Mutational analysis of an antibody Fv designed against the mitochondrial 10 kDa heat shock protein

Target, the mitochondrial 10 kDa heat shock protein: MATSIKSIRALAPLLDRVLVQRIKAEAKTASGIFLPESSVEKLNEAKVLAVGPGALDKKGNRLPMGVAVGDRVLIPQFGGSPVKAGEEEYQLFRDSEILAKINE

Starting Fv (chains numbered sequentially; H: marks heavy, L: light, and target residues have no prefix): VH: QVQLVQSGAEVKKPGASVKVSCKASGYTFAFDFINWMRQAPGQGLEWMGWIYIRDGKPKYADKFQGRVTFTLDTSISTAYMELSRLRSDDTAVYYCARSHVMDDYFDYWGQGTLVTVSS VL: DVVMTQSPLSLPVTLGQPASISCRSSQSLVNSYGTAYLHWYLQKPGQSPQLLIYKASNRFSGVPDRFSGSGSGTDFTLKISRVEAEDVGVYYCMQSLHRPFTFGQGTKLEIK

Here is the predicted structure of the unmutated complex.
């Protein structure tokens, strides 16, 4: 799970887990100069790519998820569980670890 | 190359329903939407909503909520848009278009389907 | 809903001359890093729309370099440095930062 997988299509979040991908800063400055990839800032904003079915309460009922696919969200600068698939990097968070949904 | 091919033109009476198909071929990503737009004659474009290919869950623009349904048949790579309780002002060309969840722009469009609603 | 306003709505241009189309939004179209989710499409006569510029300034694959996009925040511009006959059609801006996604009214470019 914490290491590379062949295809992200095979990953289905369990319980209240949410698969996100961080939005990366532009690779070049406003003047069009390309920056080295090591200098590209990772934003705390992400897009929701997949959503688990929800956690279970003590009675066995599914709790609703707070986010949906396509939502813009704020995530912690650190934390979550990283997942690599090919050259792409993703993060798994619990629903409760996502800081906010950015409406609009 | 990615291609979106839509079903043919339809003529309907007010109160009827129409179902437009959009068949995708070529390469698609795991995190793509099929979006639906319409364009009334001589008018601009209007986004109706999308359906997420991975899970088949739709989202509708509020204006169309309750009248439109998006579905998928993944076995034949086809998305559908069904619009019910048609009115004369639903006469338009209906388009499907692909977007990626990270980018939200429409890179490939279907050819359009004219739906005419008249008495 | 975010309102997208294009100017002009009709744009007659002489072949070989520059053209400029303005798009203004009722809300900011930039995310937390300043990336603008503003896109330009061309609908040629009798055709479906085709993507020209994405995220304000990026040319889509196969789009000639005479097309350029600029702007940030709420004000955006599409420029054509030298208009050619194949550029005739209706140009639309679209925002995709806020849902529902919304389009401008269109700018009809014609050769005079």
């Amino acid at each position: 799970m914490a290491t590379s997988i062949k295809s992200i299509r095979a990953l289905a979040p369990l319980l209240d887990r949410v698969l996100v991908q961080r939005i990366k800063a532009e690779a070049k400055t406003a003047s069009g100069i390309f920056l080295p990839e090591s200098s590209v800032e990772k934003l705390n904003e992400a897009k929701v790519l997949a959503v688990g079915p929800g956690a279970l309460d003590k009675k066995g009922n599914r709790l609703p998820m707070g986010v949906a696919v396509g939502d813009r969200v704020l995530i912690p600068q650190f934390g979550g569980s990283p997942v690599k698939a090919g050259e792409e990097e993703y993060q798994l968070f619990r629903d409760s670890e996502i800081l906010a949904k950015i409406n609009e | 190359q990615v291609q979106l091919v839509q079903s043919g033109a339809e003529v309907k009476k007010p109160g009827a329903s129409v179902k437009v198909s959009c068949k995708a071929s070529g390469y698609t990503f795991a995190f793509d939407f099929i979006n639906w737009m319409r364009q009334a004659p001589g008018q601009g474009l209007e986004w109706m909503g999308w359906i997420y290919i991975r899970d088949g869950k739709p989202k509708y623009a509020d204006k169309f909520q309750g009248r439109v349904t998006f579905t998928l048949d993944t076995s034949i790579s086809t998305a559908y848009m069904e619009l019910s309780r048609l009115r004369s002002d639903d006469t338009a060309v209906y388009y499907c278009a692909r977007s990626h969840v990270m980018d939200d722009y429409f890179d490939y469009w279907g050819q359009g389907t004219l739906v005419t609603v008249s008495s | 809903d975010v309102v997208m306003t294009q100017s002009p709505l009709s744009l007659p241009v002489t072949l070989g001359q520059p053209a400029s189309i303005s798009c203004r939004s009722s809300q900011s179209l930039v995310n937390s890093y300043g990336t603008a989710y503003l896109h330009w499409y061309l609908q040629k006569p009798g055709q479906s729309p085709q993507l020209l510029i994405y995220k304000a300034s990026n040319r889509f694959s196969g789009v000639p370099d005479r097309f350029s996009g600029s702007g940030s925040g709420t004000d955006f511009t599409l420029k054509i440095s030298r208009v050619e006959a194949e550029d005739v059609g209706v140009y639309y801006c679209m925002q995709s930062l806020h849902r529902p996604f919304t389009f401008g009214q269109g700018t009809k470019l014609e050769i005079k």

All structures and mutation effects were inferred from a model's predictions, not measured.

Trial 1. L:R99H was predicted to be deleterious. In CDR-L3, L:Arg99 had formed a salt bridge with target Asp71, whereas the shorter, mostly uncharged histidine kept no consistent contact. The packing of H:Phe33 against Val69 and of L:Leu97 against Arg72 also disappeared. The starting design remained the baseline.

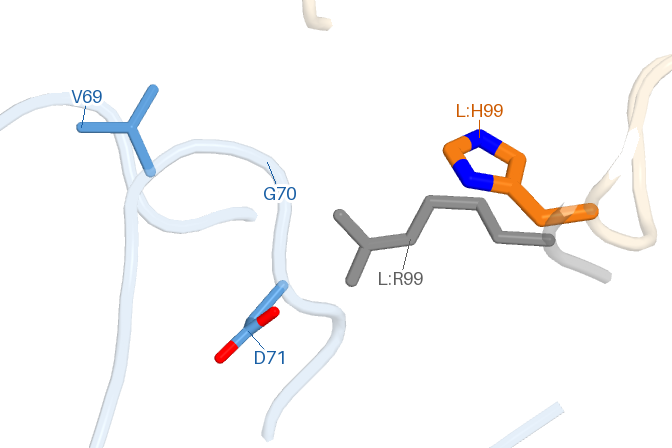
L:R99H near Val69, Gly70 and Asp71, with the old side chain in gray, the new one in orange and target residues in blue. The close-ups each come from a single predicted structure, whose polar contacts are dashed; only those that persist from model to model count as bonds in the text.

Trial 2. The calculation strongly disfavored H:Y52K. In CDR-H2, H:Tyr52 had hydrogen-bonded to the backbone of target Leu49 and rested against Val69. The variant could not be placed reliably on the target and was dropped. A flexible, charged lysine probably could not replace a ring that both covers a nonpolar surface and positions a hydroxyl.

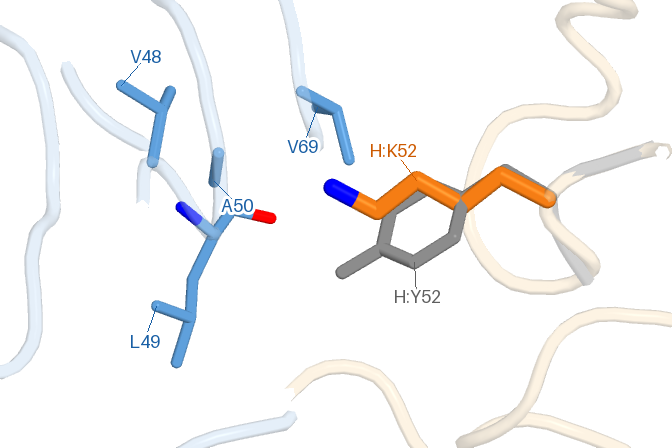
H:Y52K laid onto the baseline pose, beside target Leu49 and Val69.

Trial 3. H:T28Q, in CDR-H1, was predicted to be neutral. H:Thr28 had made a backbone hydrogen bond to target Arg9. Glutamine only grazed that residue, but neighboring H:Phe29 gained a backbone hydrogen bond to it, which may have offset the loss. The mutation was not kept.

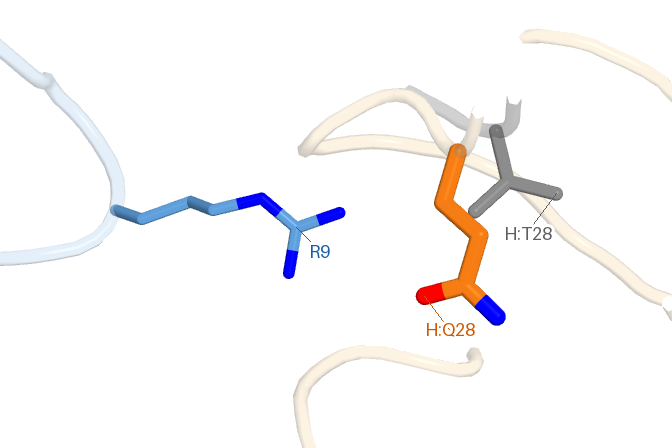
H:T28Q beside target Arg9.

Trial 4. Together, H:A30S and L:Y37R were computed to be highly unfavorable. H:Ala30 in CDR-H1 had packed against target Arg9, while L:Tyr37 in CDR-L1 had only brushed Ile23. With a hydroxyl added at one site and a positive charge at the other, no dependable binding pose emerged. Their effects could not be separated, and both were discarded.

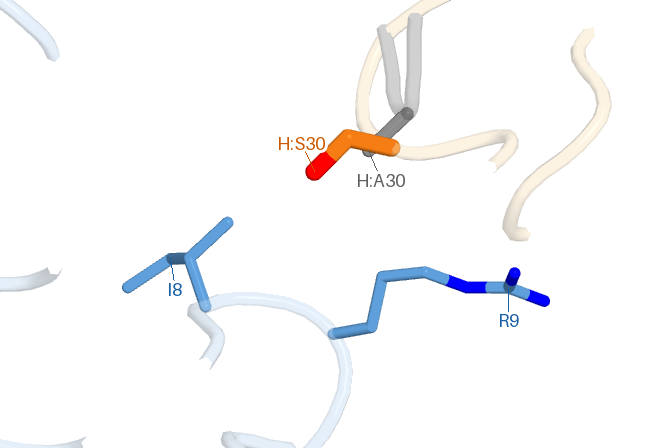
H:A30S beside target Ile8 and Arg9.

Trial 5. L:R99Q made the Fv less likely to bind, by the model. Like histidine, glutamine lost the salt bridge to target Asp71 and found no lasting contact in its place. Polarity alone thus seemed insufficient without the charge and reach of arginine, which was retained.

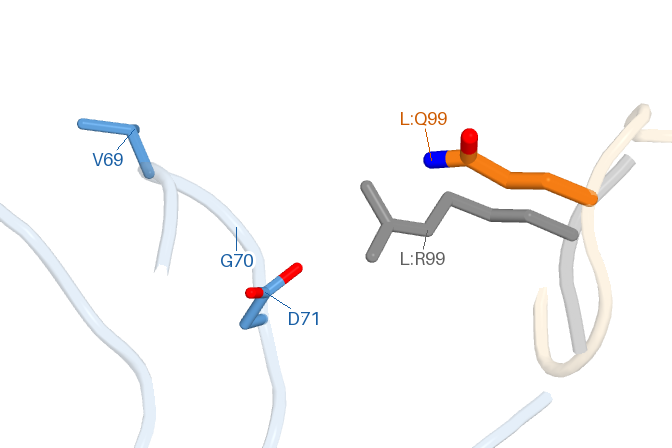
L:R99Q near target Val69, Gly70 and Asp71.

Trial 6. The CDR-H2 pair H:Y52L and H:R54I was predicted to be strongly deleterious. The original side chains had hydrogen-bonded to the target backbone, H:Tyr52 at Leu49 and H:Arg54 at Leu11. Aliphatic side chains can make neither bond, which may explain why the variant had no reliable pose, although the share of each mutation was unknown. Neither was kept.

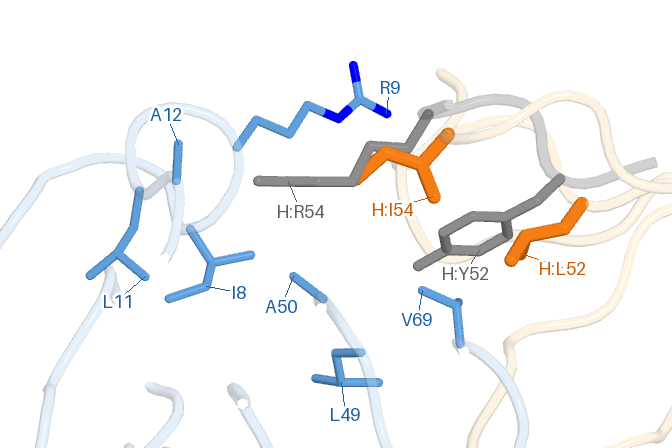
H:Y52L and H:R54I with target Ile8, Leu11, Leu49 and Val69.

Trial 7. The combination of H:F29S and L:Y33A was favored by the calculation. Position H:29 made only marginal contact with target Arg9 before and after. In CDR-L1, L:Tyr33 had packed against Ala25 and Leu43, whereas alanine lightly touched Leu43 and the stretch from Ile23 to Glu26. H:Met102 also lost its packing on Ile23. The thinner contacts did not explain the gain, and this trial could not assign it to either mutation. Both entered the baseline.

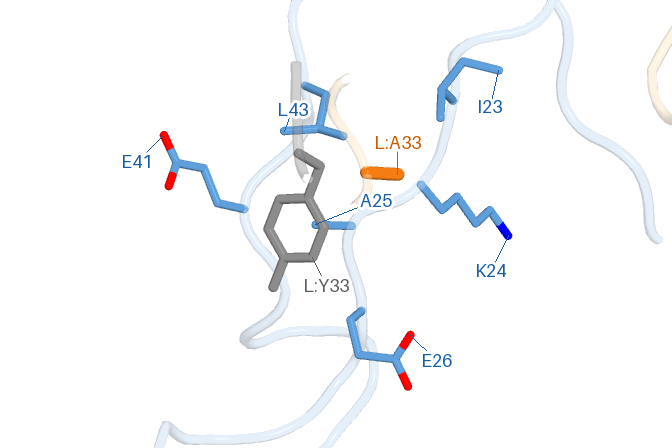
L:Y33A near target Ile23 to Glu26 and Leu43.

Trial 8. With H:V101E, the model found binding much less likely. In CDR-H3, H:Val101 had made a backbone hydrogen bond to target Lys47 and packed against Leu49. The variant gave no trustworthy complex and was rejected. Burying a carboxylate beside leucine was probably too costly, even with a lysine nearby.

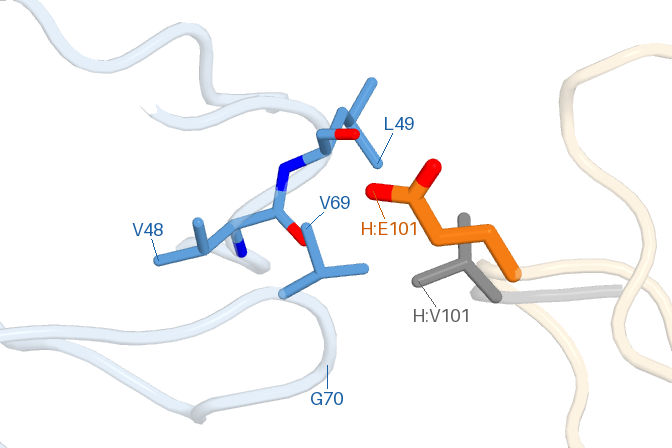
H:V101E laid onto the baseline pose, near target Leu49, Val69 and Gly70.

Trial 9. H:Y52R was computed to be highly unfavorable. The tyrosine had lain against target Leu49 and Val69 while bonding to the Leu49 backbone; with arginine, the placement of the Fv became uncertain. Arginine can donate hydrogen bonds, but its charge, like that of lysine, presumably suited this nonpolar patch poorly. Tyrosine stayed.

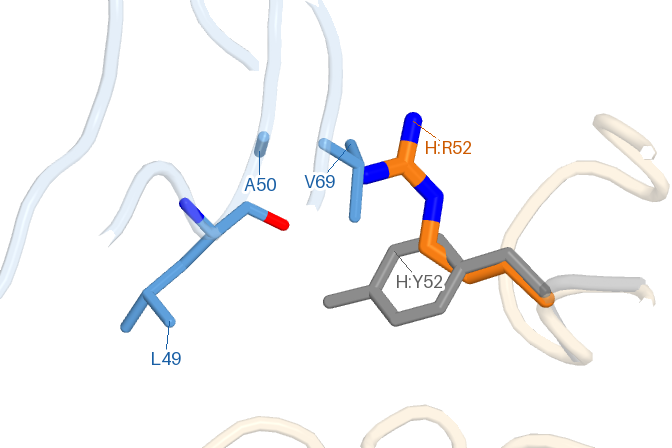
H:Y52R laid onto the baseline pose, beside target Leu49, Ala50 and Val69.

Trial 10. The calculation disfavored L:L97E in CDR-L3. Leucine had packed against target Arg72, and glutamate formed a salt bridge with the same residue. The ion pair may not have repaid the cost of desolvating the charges and giving up nonpolar packing. The baseline was unchanged.

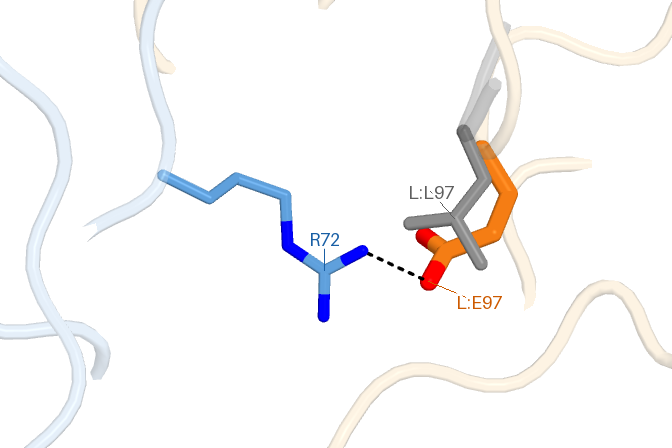
L:L97E beside target Arg72.

Trial 11. L:N31D, in CDR-L1, was predicted to be beneficial. Asparagine had made glancing contact with target Ile23 and Arg72, and the similarly sized aspartate did the same while also approaching Glu45. Attraction to Arg72 may have helped, but no salt bridge appeared and Glu45 carries a like charge, so the cause remained unclear. The mutation joined the baseline.

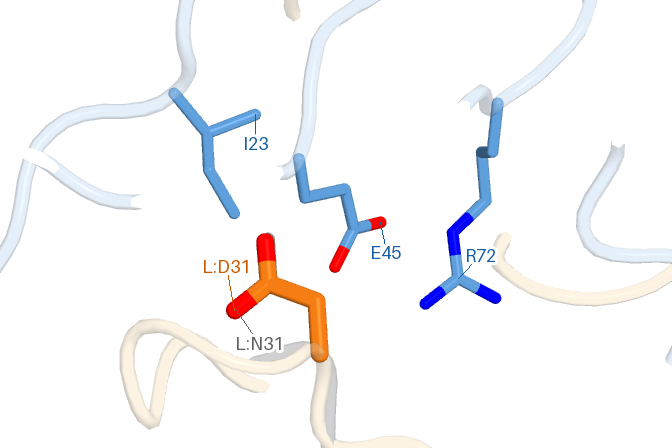
L:N31D among target Ile23, Glu45 and Arg72.

Trial 12. H:M102I combined with L:A33Y was strongly disfavored by the calculation. In the baseline, H:Met102 of CDR-H3 lay across target Gln21, Lys47 and Leu49, and L:Ala33 now packed against Ile23. The variant could not be positioned with confidence. Either the branched isoleucine or the bulky tyrosine could have been responsible, and neither was carried forward.

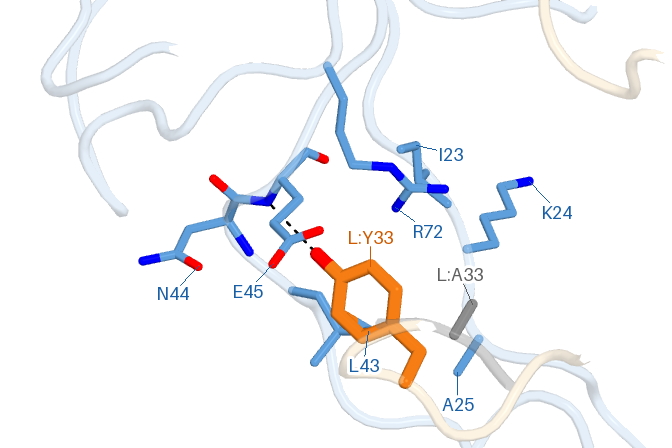
L:A33Y near target Ile23, Ala25, Leu43, Glu45 and Arg72.

Trial 13. H:Y52L with H:M102A left the Fv far less likely to bind, by the model. Leucine lacked the hydroxyl that had bonded to the backbone of target Leu49, and alanine was probably too short to span Gln21, Lys47 and Leu49 as methionine had. No reliable pose remained, and the two effects could not be told apart. The pair was set aside.

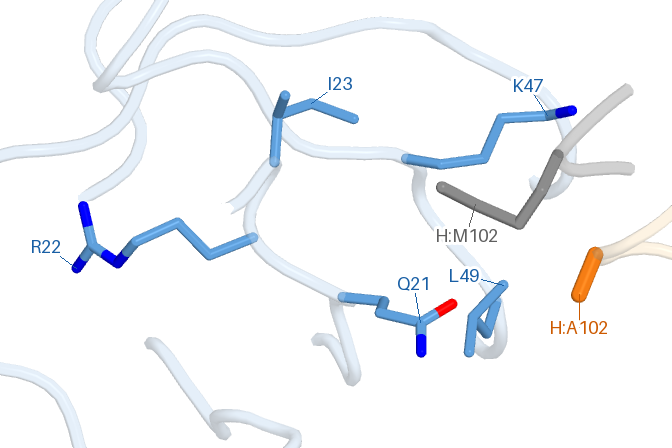
H:M102A near target Gln21, Lys47 and Leu49.

Trial 14. H:F33L, in CDR-H1, was computed to be favorable. Phenylalanine had packed against target Val69, while leucine had no persistent target contact. However, H:Val101 gained packing on Val69, and H:Arg54 gained a hydrogen bond to the Ile8 backbone. The smaller side chain may have let the neighboring loops settle against the target. This variant became the baseline.

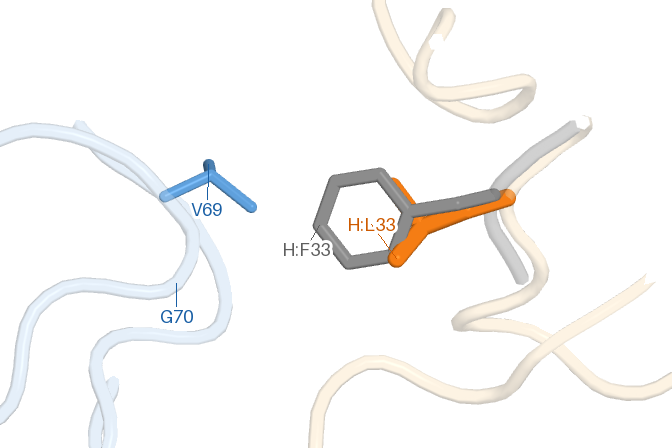
H:F33L near target Val69 and Gly70.

Trial 15. The reversion L:A33Y, made alone, was predicted to be strongly deleterious. Alanine had packed only against target Ile23; tyrosine also reached Ala25, Leu43 and Glu45 and hydrogen-bonded to the Glu45 backbone, and H:Tyr52 gained packing on Leu49. Yet L:Asp31 lost its packing on Ile23, and L:Ser32 its backbone hydrogen bond to Glu45, suggesting that the ring displaced its own loop. The result supported a role for L:Y33A in trial 7 and meant that H:M102I need not have caused the loss in trial 12. Alanine was retained.

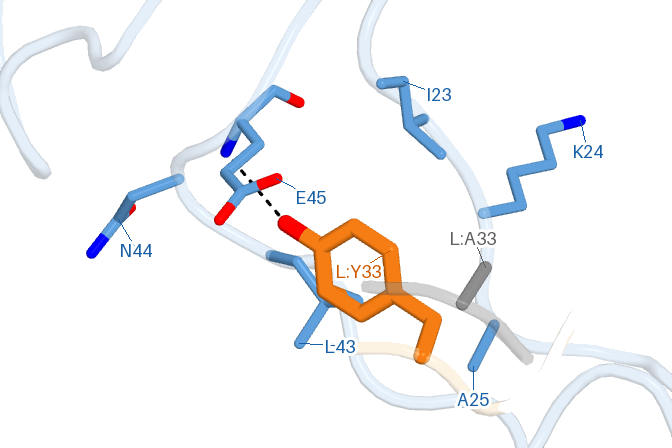
L:A33Y beside target Ile23, Ala25, Leu43 and Glu45.

Trial 16. The calculation strongly disfavored H:F31Y. In CDR-H1, H:Phe31 had nestled among target Ile8, Leu19, Leu49 and Tyr90. Adding a single hydroxyl left no credible pose, probably because this largely hydrophobic pocket offered it too little room or no bonding partner. The mutation was discarded.

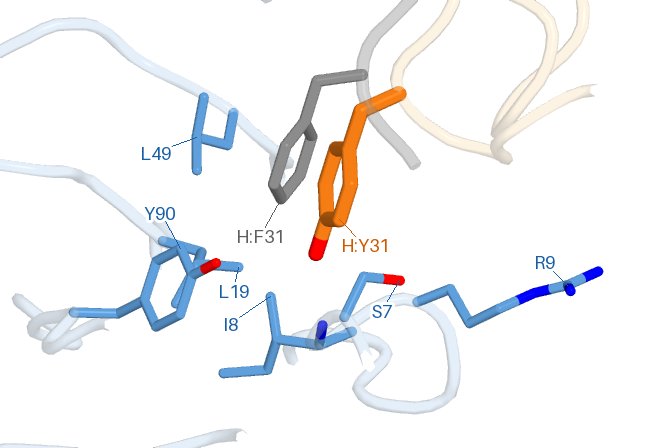
H:F31Y among target Ile8, Leu19, Leu49 and Tyr90.

Trial 17. H:V101I was computed to be unfavorable. Isoleucine kept the backbone hydrogen bond to target Lys47 and the contact with Val69, but packed against Gly70 instead of Leu49, which H:Tyr52 now packed against. The extra carbon may have spoiled a close fit, and valine was kept.

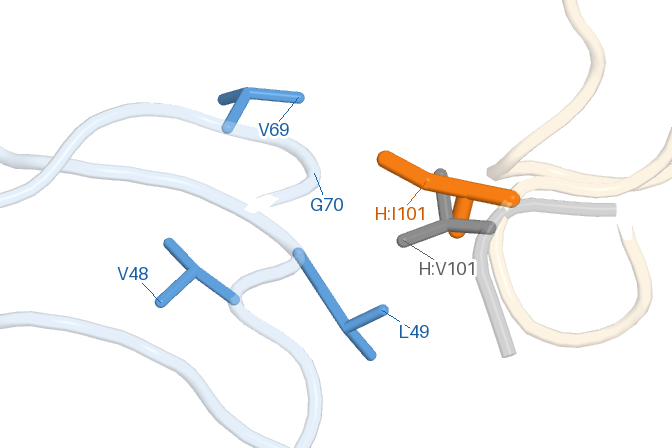
H:V101I near target Leu49, Val69 and Gly70.

The best design overall carried H:F29S, H:F33L, L:N31D and L:Y33A: VH: QVQLVQSGAEVKKPGASVKVSCKASGYTSAFDLINWMRQAPGQGLEWMGWIYIRDGKPKYADKFQGRVTFTLDTSISTAYMELSRLRSDDTAVYYCARSHVMDDYFDYWGQGTLVTVSS VL: DVVMTQSPLSLPVTLGQPASISCRSSQSLVDSAGTAYLHWYLQKPGQSPQLLIYKASNRFSGVPDRFSGSGSGTDFTLKISRVEAEDVGVYYCMQSLHRPFTFGQGTKLEIK

By the model, it was far more likely to bind than the starting Fv, although its interface was predicted with only moderate confidence.

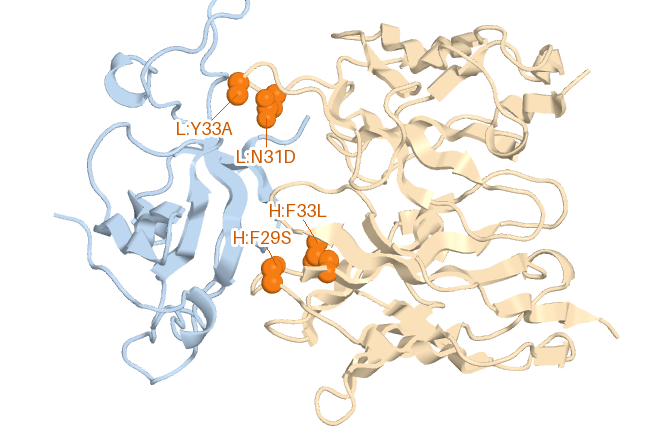
The final complex, with the target in pale blue, the Fv in pale orange and side chains that differ from the start as orange spheres.

The predictions favored a closely fitted, nonpolar heavy-chain surface around target Leu49 and Val69. This meant phenylalanine at H:31 for the pocket lined by Ile8, Leu19, Leu49 and Tyr90, tyrosine at H:52 to combine packing with a bond to the target backbone, and a compact valine at H:101. H:Met102 lay across Gln21, Lys47 and Leu49, and H:Arg54 bonded to the backbone of Ile8 and Leu11, though neither was mutated alone. Among the polar contacts, arginine at L:99 was preferred opposite Asp71. The salt bridge from H:Asp104 to Lys47 persisted untested, and backbone hydrogen bonds from CDR-H1 held Arg9.

Smaller side chains were favored at two sites, leucine at H:33 and alanine at L:33, and aspartate was preferred to asparagine at L:31. The predictions argued against charge at H:52 or H:101, a hydroxyl at H:31, extra bulk at H:101 or L:33, and exchanging the packing of L:Leu97 for a salt bridge. Added contacts at a mutated residue did not by themselves improve predicted binding; the fit of its neighbors appeared to matter as well.